The target, a DUF6894 family protein from Sphingomonas: MERPPADVFFDAMPRFYIHLENGEGVLEDEVGRDCADEQAARKEAVCAGADIIADELKGGFSSVTVTLVIEDQDHVRLMQVPMTASIT

The starting binder, a nanobody: EVQLVESGGGLVQAGGSLRLSCAASGFTLDFYRMTWYRQAPGKEREWVAAISLLGILLYADSVKGRFTISRDNSKNTVYLQMNSLKPEDTAVYYCNVRKYVGFGGYDEYWGQGTQVTVSS

Predicted starting complex, target first:
Amino acid sequence: MERPPADVFFDAMPRFYIHLENGEGVLEDEVGRDCADEQAARKEAVCAGADIIADELKGGFSSVTVTLVIEDQDHVRLMQVPMTASIT
Amino acid sequence: EVQLVESGGGLVQAGGSLRLSCAASGFTLDFYRMTWYRQAPGKEREWVAAISLLGILLYADSVKGRFTISRDNSKNTVYLQMNSLKPEDTAVYYCNVRKYVGFGGYDEYWGQGTQVTVSS
Repeated sequence: MERPPADVFFDAMPRFYIHLENGEGVLEDEVGRDCADEQAARKEAVCAGADIIADELKGGFSSVTVTLVIEDQDHVRLMQVPMTASIT
Repeated sequence: EVQLVESGGGLVQAGGSLRLSCAASGFTLDFYRMTWYRQAPGKEREWVAAISLLGILLYADSVKGRFTISRDNSKNTVYLQMNSLKPEDTAVYYCNVRKYVGFGGYDEYWGQGTQVTVSS
């Protein structure tokens, strides 16, 4: 029963939604992704936020703040991940 | 049929003003960085002014105090007000939009450009 757990466990991984807030509104994640748990979902959110921040810094801006919002499959808000970078 | 369309270019005397528009169609301007670039004949394209994801404005030193970038998201349009124009501002002006679509992804759009010619 251990070799193909996906066949035994009908989709065991929970789905999370990771939204982006920029102070003006929320870019909603309509697709979501399956993560093992909330800590894995938080890691995914940090990665997404880092990519956005990097793009803005490469675009010439010296300060970027974004907030990632994590919801479970029922769209219950679990946590917020504020991320800030600056170049001085 | 997704596109950005620049307009408002033309011929103007030095010291004059023009207002460029960049209108999006087929997509909504939200969660984006917008940049005005320009390219004169025989020169590399250079950035001119930008609006960040947070709505922060940035200007090249050569245009500070003369150009103003603004936006009207209800009209899906970004503007560049160009005052006190100089012959060195003569170029094709392009708008570029990078729209963030989640999970570190973006869509990038370019307009076709609008000619600005400043005569002395």

Residues are numbered sequentially along each chain, without an antibody numbering scheme. The site on the target included strand residues L20, N22 and G25 to L27, a helix carrying D51, I52, D55 and E56, and loop residues E24 and F61. The nanobody began with CDR1 against the strands, CDR2 around target F61, and CDR3 along the helix.

All structures and binding effects here are computed estimates that experiments have yet to confirm. Each trial was compared with the baseline, the best design up to that point.

## Trial 1: L53G/Y106F

In CDR2, L53 packed on target E56 and hydrogen-bonded through its backbone to N22 and E56, while Y106 in CDR3 grazed target D55. Predicted binding was far weaker, and no reliable pose emerged. Glycine may have removed useful packing and loosened the loop.

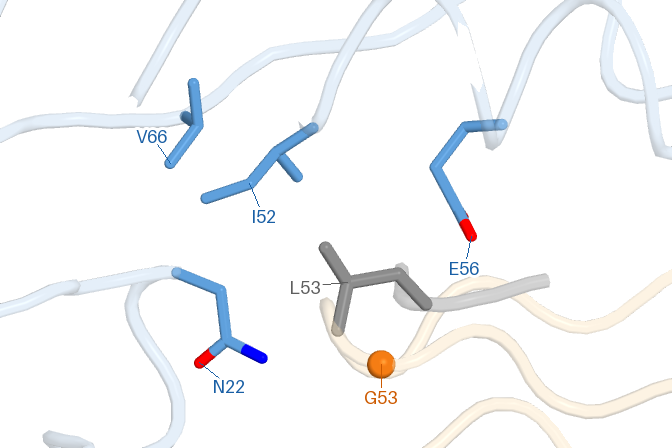
L53G near target N22, I52, E56 and V66, with the old side chain gray, the new one orange and target residues blue. Here and below, any dashes link polar atoms that lie close in one sampled model; some don't hold up in repeat predictions, and the text doesn't count them.

## Trial 2: L58M/F103H

L58 in CDR2 rested on target F61, and F103 in CDR3 on target I18 and R33. The pair scored level with the baseline and was not kept. M58 covered target G60 and F61, while H103 hydrogen-bonded to target D29, perhaps trading one modest contact for another.

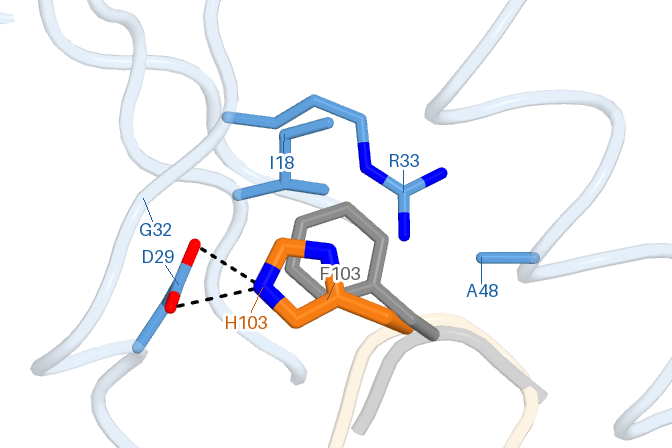
F103H near target I18, D29, G32 and R33.

## Trial 3: F31Y/L53V/Y106N

F31 in CDR1 lay across target L20, N22, G25, V26 and L27. L53 sat against target E56, and Y106 skimmed D55. The variant scored far below the baseline, with no dependable pose. An added hydroxyl at 31 or a shorter branched residue at 53 could have spoiled the fit.

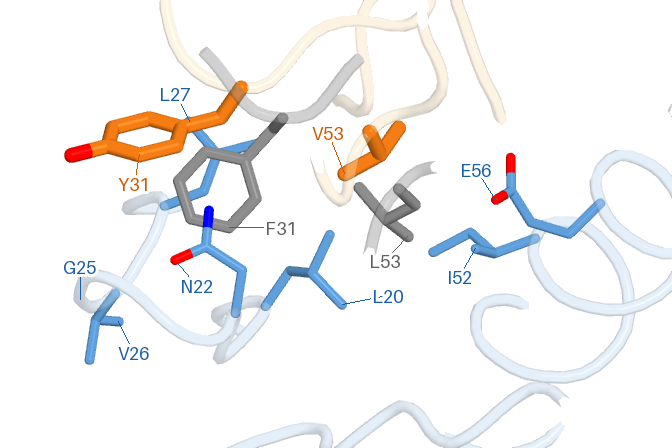
F31Y/L53V near target L20, N22, L27 and E56.

## Trial 4: I56S/Y106F

I56 in CDR2 packed on target F61, while Y106 had only a marginal contact with D55. Predicted binding was stronger, making this the new baseline. S56 still met target F61, and F106 packed on I52 and D55. Losing the hydroxyl may have let the ring settle against the helix. The result also pointed to L53G as the likely problem in trial 1.

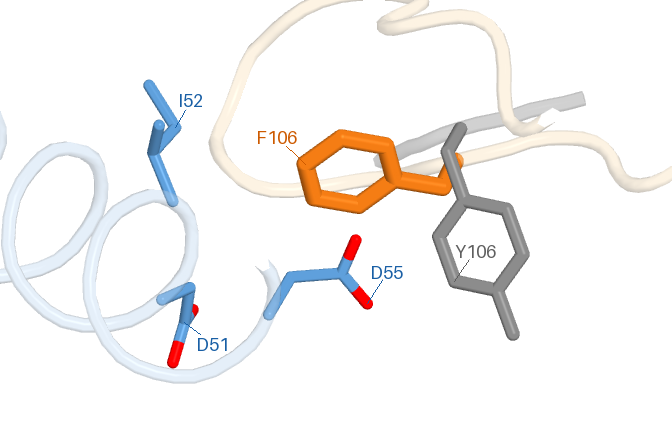
Y106F near target D51, I52 and D55.

## Trial 5: R98K/G104M

In CDR3, R98 packed on target D55 and formed a salt bridge with it, and G104 brushed target A48 and D51. The mutations were expected to reduce affinity sharply. K98 kept the bridge but not the packing, M104 found no stable partner, and F106 left target I52. Preserving charge may not have been enough, or methionine may have distorted the loop.

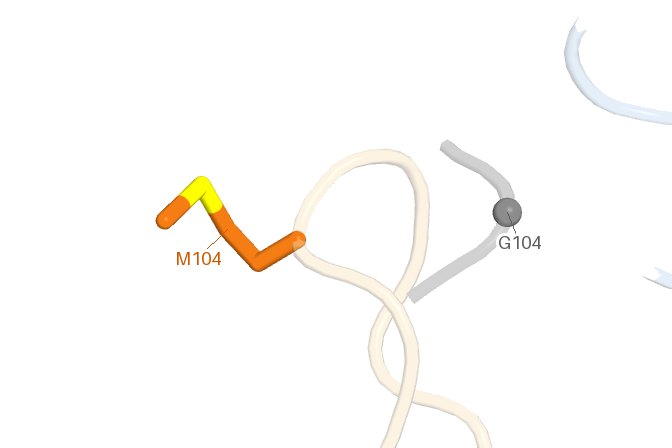
G104M, with the old binder overlaid on the new pose and no target residue close enough to draw.

## Trial 6: R33K/L58K/F106L

R33 in CDR1 formed salt bridges with target D55 and E56, hydrogen-bonded to the D55 backbone and packed on G59 and F61. L58 covered target G60 and F61, and F106 lay on I52 and D55. Predicted binding was much weaker, and the pose shifted. K33 retained only the D55 bridge, both lysines missed target F61, and L106 lost steady contact. Stripping away this much packing probably unseated the binder.

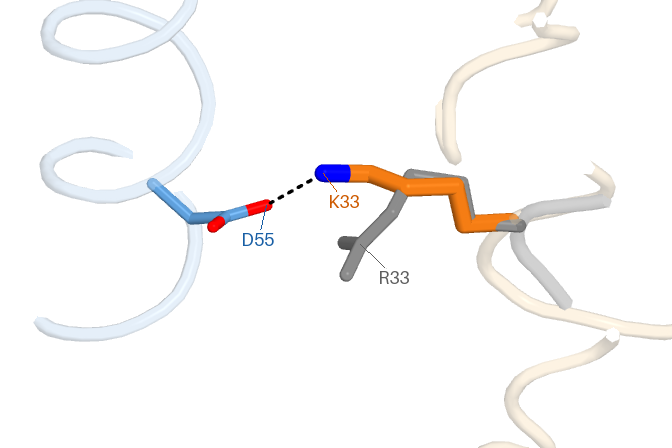
R33K near target D55, with the old binder overlaid on the new pose.

## Trial 7: L54T/G104S

L54 in CDR2 packed on target N22, V64, T65 and V66, while G104 lightly touched A48 and D51. This design scored above the baseline and replaced it. T54 only skimmed the target and S104 had no consistent contact, so the contacts did not explain the gain.

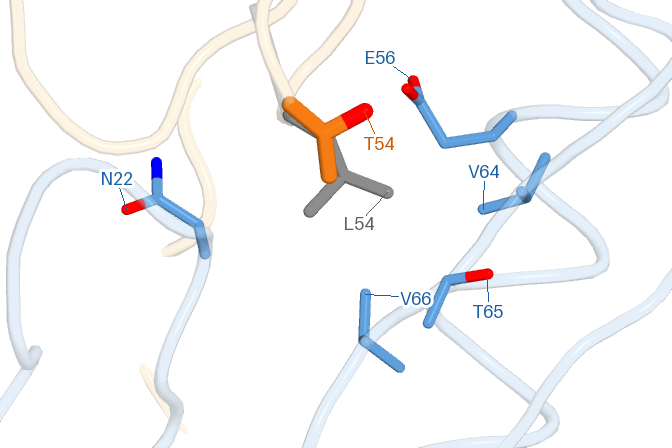
L54T near target N22, E56, V64, T65 and V66.

## Trial 8: R33K/S56F/V101L

R33 bridged target D55 and E56, S56 touched F61, and V101 in CDR3 had no regular partner. A large drop in affinity was predicted. K33 held target D55 but lost the E56 salt bridge and F61 packing. F56 met target S63 instead of F61, and L101 just reached L27. As in trial 6, lysine seemed unable to match arginine's broad, flat guanidinium group, though it was never tested alone.

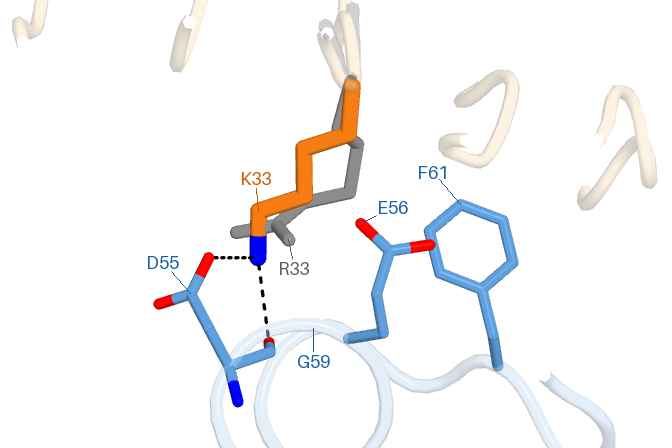
R33K near target D55, E56, G59 and F61.

## Trial 9: D30S/L57T/S104G

Neither D30 in CDR1 nor S104 contacted the target steadily, and L57 in CDR2 grazed target F61. The trio was expected to enhance affinity and became the baseline. Backbone hydrogen bonds linked S30 to target N22 and the restored G104 to D51, while framework N73 gained a bond to target E24. T57 remained peripheral. Removing a negative charge near that glutamate may have helped, as may glycine's flexibility.

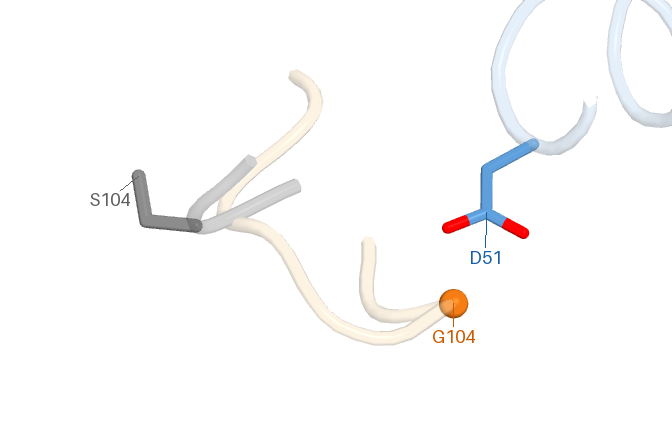
S104G near target D51, with the old binder overlaid on the new pose.

## Trial 10: L53W/L58F

The two leucines packed on the target, L53 on E56 and L58 on G60 and F61. With aromatics in their place, the design scored far below the baseline and could not be positioned with confidence. The rings may have been too bulky, although without a pose that remained a guess.

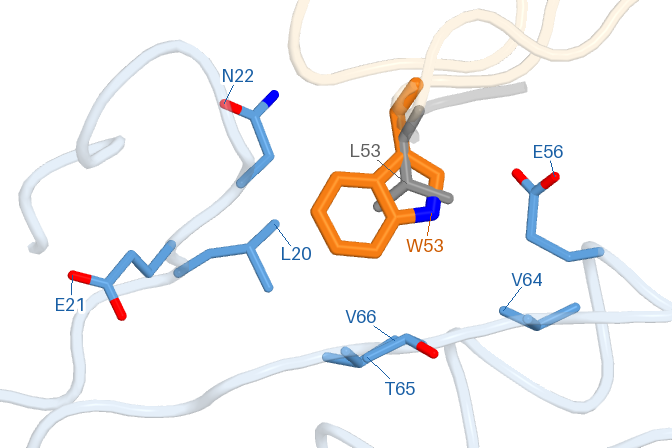
L53W near target N22, E56, T65 and V66.

## Trial 11: F31S/L58V/F106Y

F31 spanned the target's strand patch, L58 covered target G60 and F61, and F106 lay on D51 and D55. Predicted binding weakened greatly. S31 barely reached the patch, V58 lost target G60, and Y106 lost D51. All three gave up packing, with the missing ring at 31 a plausible main cost.

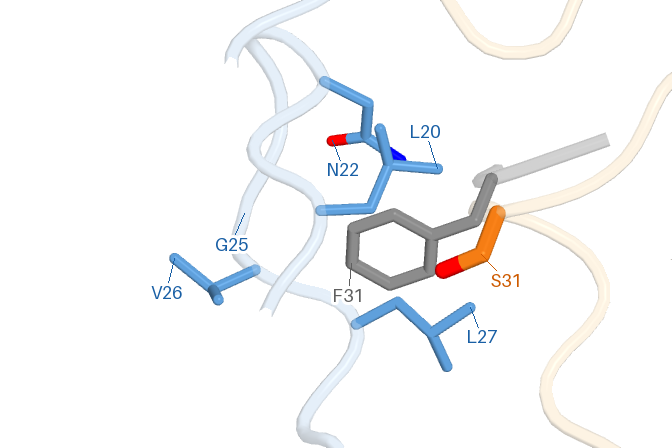
F31S near target L20, N22, G25, V26 and L27.

## Trial 12: S30Y/G104L

S30 and G104 made backbone hydrogen bonds to target N22 and D51, respectively. Enlarging both was expected to reduce affinity substantially. Y30 kept its bond and added packing on target E24, but L104 made no lasting contact, and binder Y100 also lost its hydrogen bond to D51. Echoing trial 5, bulk at 104 may have disturbed CDR3.

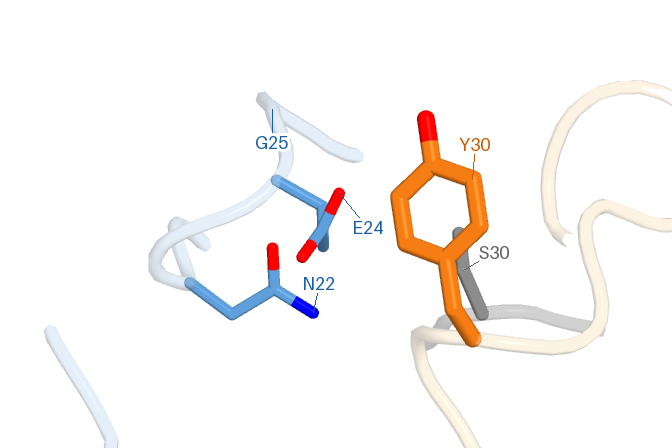
S30Y near target N22, E24 and G25.

## Trial 13: F31L/L58V

F31 covered the target's strands from L20 to L27, and L58 sat on target G60 and F61. The result scored far below the baseline. V58 kept both partners, whereas L31 lost target L20 and N22. This suggested that the patch needed a broad ring as well as hydrophobicity.

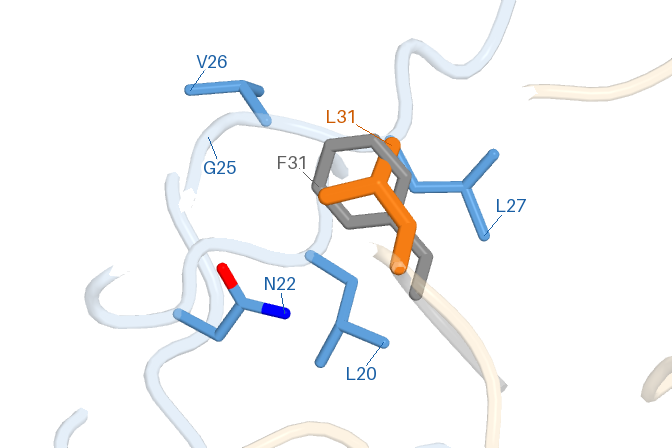
F31L near target L20, N22, G25, V26 and L27.

## Trial 14: Y32N/T57M

Y32 in CDR1 packed on target L27, and T57 sat at the fringe of F61. Predicted binding was weaker. N32 no longer held the target, M57 added no real contact, and binder Y100 moved from target A48 and D51 toward L20 and L27. The tyrosine at 32 may have helped organize the neighboring loop.

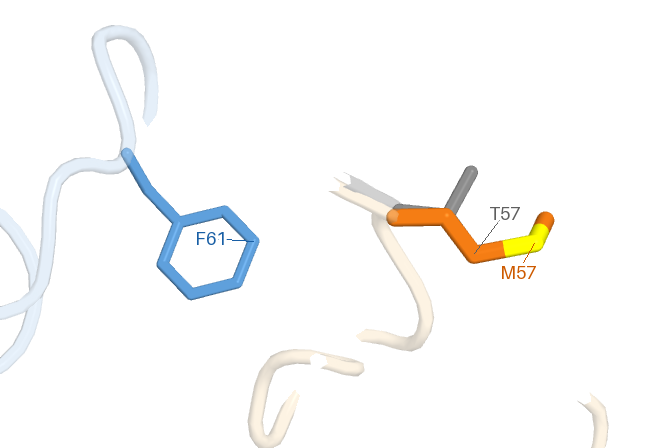
T57M near target F61.

## Trial 15: S30D/L53Y

S30 hydrogen-bonded to target N22, and L53 rested on E56. The pair scored far below the baseline. Y53 exchanged target E56 for N22, T65 and V66. D30 kept the backbone bond but sat close to target E24, which lost its salt bridge with framework R71. Charge repulsion probably contributed, though earlier baselines had tolerated D30, leaving Y53 suspect too.

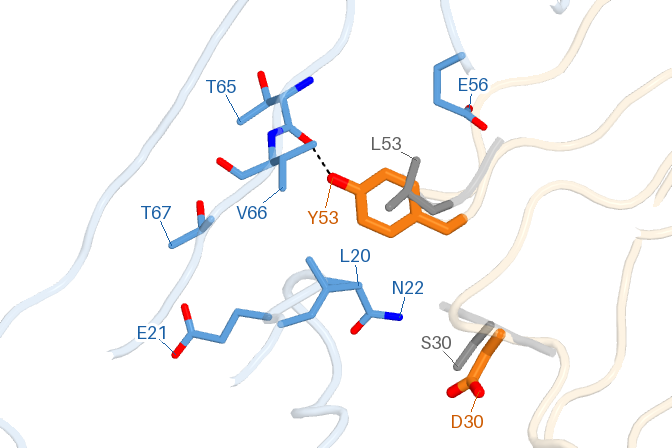
S30D/L53Y near target N22, E24's neighbor E21, E56, T65 and V66.

## Trial 16: S30D/F31P

S30 bonded to target N22 beside F31 on the strand patch. Predicted binding was far weaker. D30 still hydrogen-bonded to target N22, but P31 reached only L20 and L27, and N73 lost its bond to target E24. Proline likely covered too little surface and may have constrained CDR1.

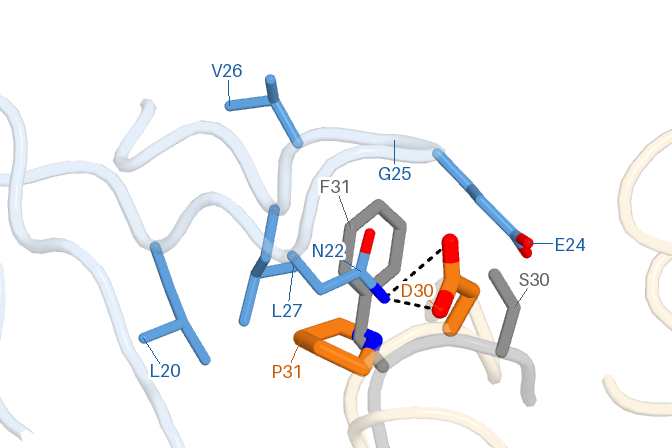
S30D/F31P near target L20, N22, E24 and L27.

## What the target wants

The best design came from trial 9 and carried D30S/L54T/I56S/L57T/Y106F. It scored far above the start, with a confidently predicted interface.

Its sequence: EVQLVESGGGLVQAGGSLRLSCAASGFTLSFYRMTWYRQAPGKEREWVAAISLTGSTLYADSVKGRFTISRDNSKNTVYLQMNSLKPEDTAVYYCNVRKYVGFGGFDEYWGQGTQVTVSS

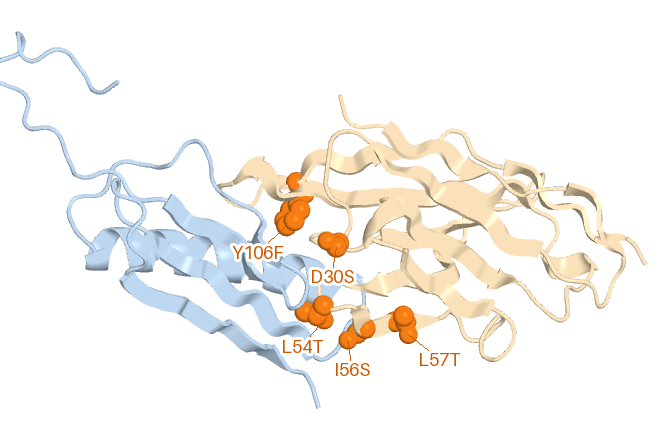
The final complex, with the target pale blue, the binder pale orange and side chains that differ from the start shown as orange spheres.

Every trial combined mutations, so preferences at single positions are inferences. On the target's strands, the predictions favor phenylalanine at binder position 31, covering L20, N22 and G25 to L27, with Y32 alongside. Position 30 appears best small and uncharged, next to the site where binder R71 and N73 engage target E24.

Along the acidic helix, they favor arginines at 33 and 98, which supply both salt bridges and packing. Binder Y100 and F106 lay rings against the helix, while glycine at 104 lets the backbone bond to target D51.

In CDR2, they favor leucine at 53 against target E56, and leucine or methionine at 58 against G60 and F61. Binder A50, S52 and S56 complete the surface around F61, and small polar residues suffice at 54, 56 and 57.

The predictions argue against replacing F31 or L53, swapping either helix-facing arginine for lysine, adding bulk at 104, or placing an acid near target E24.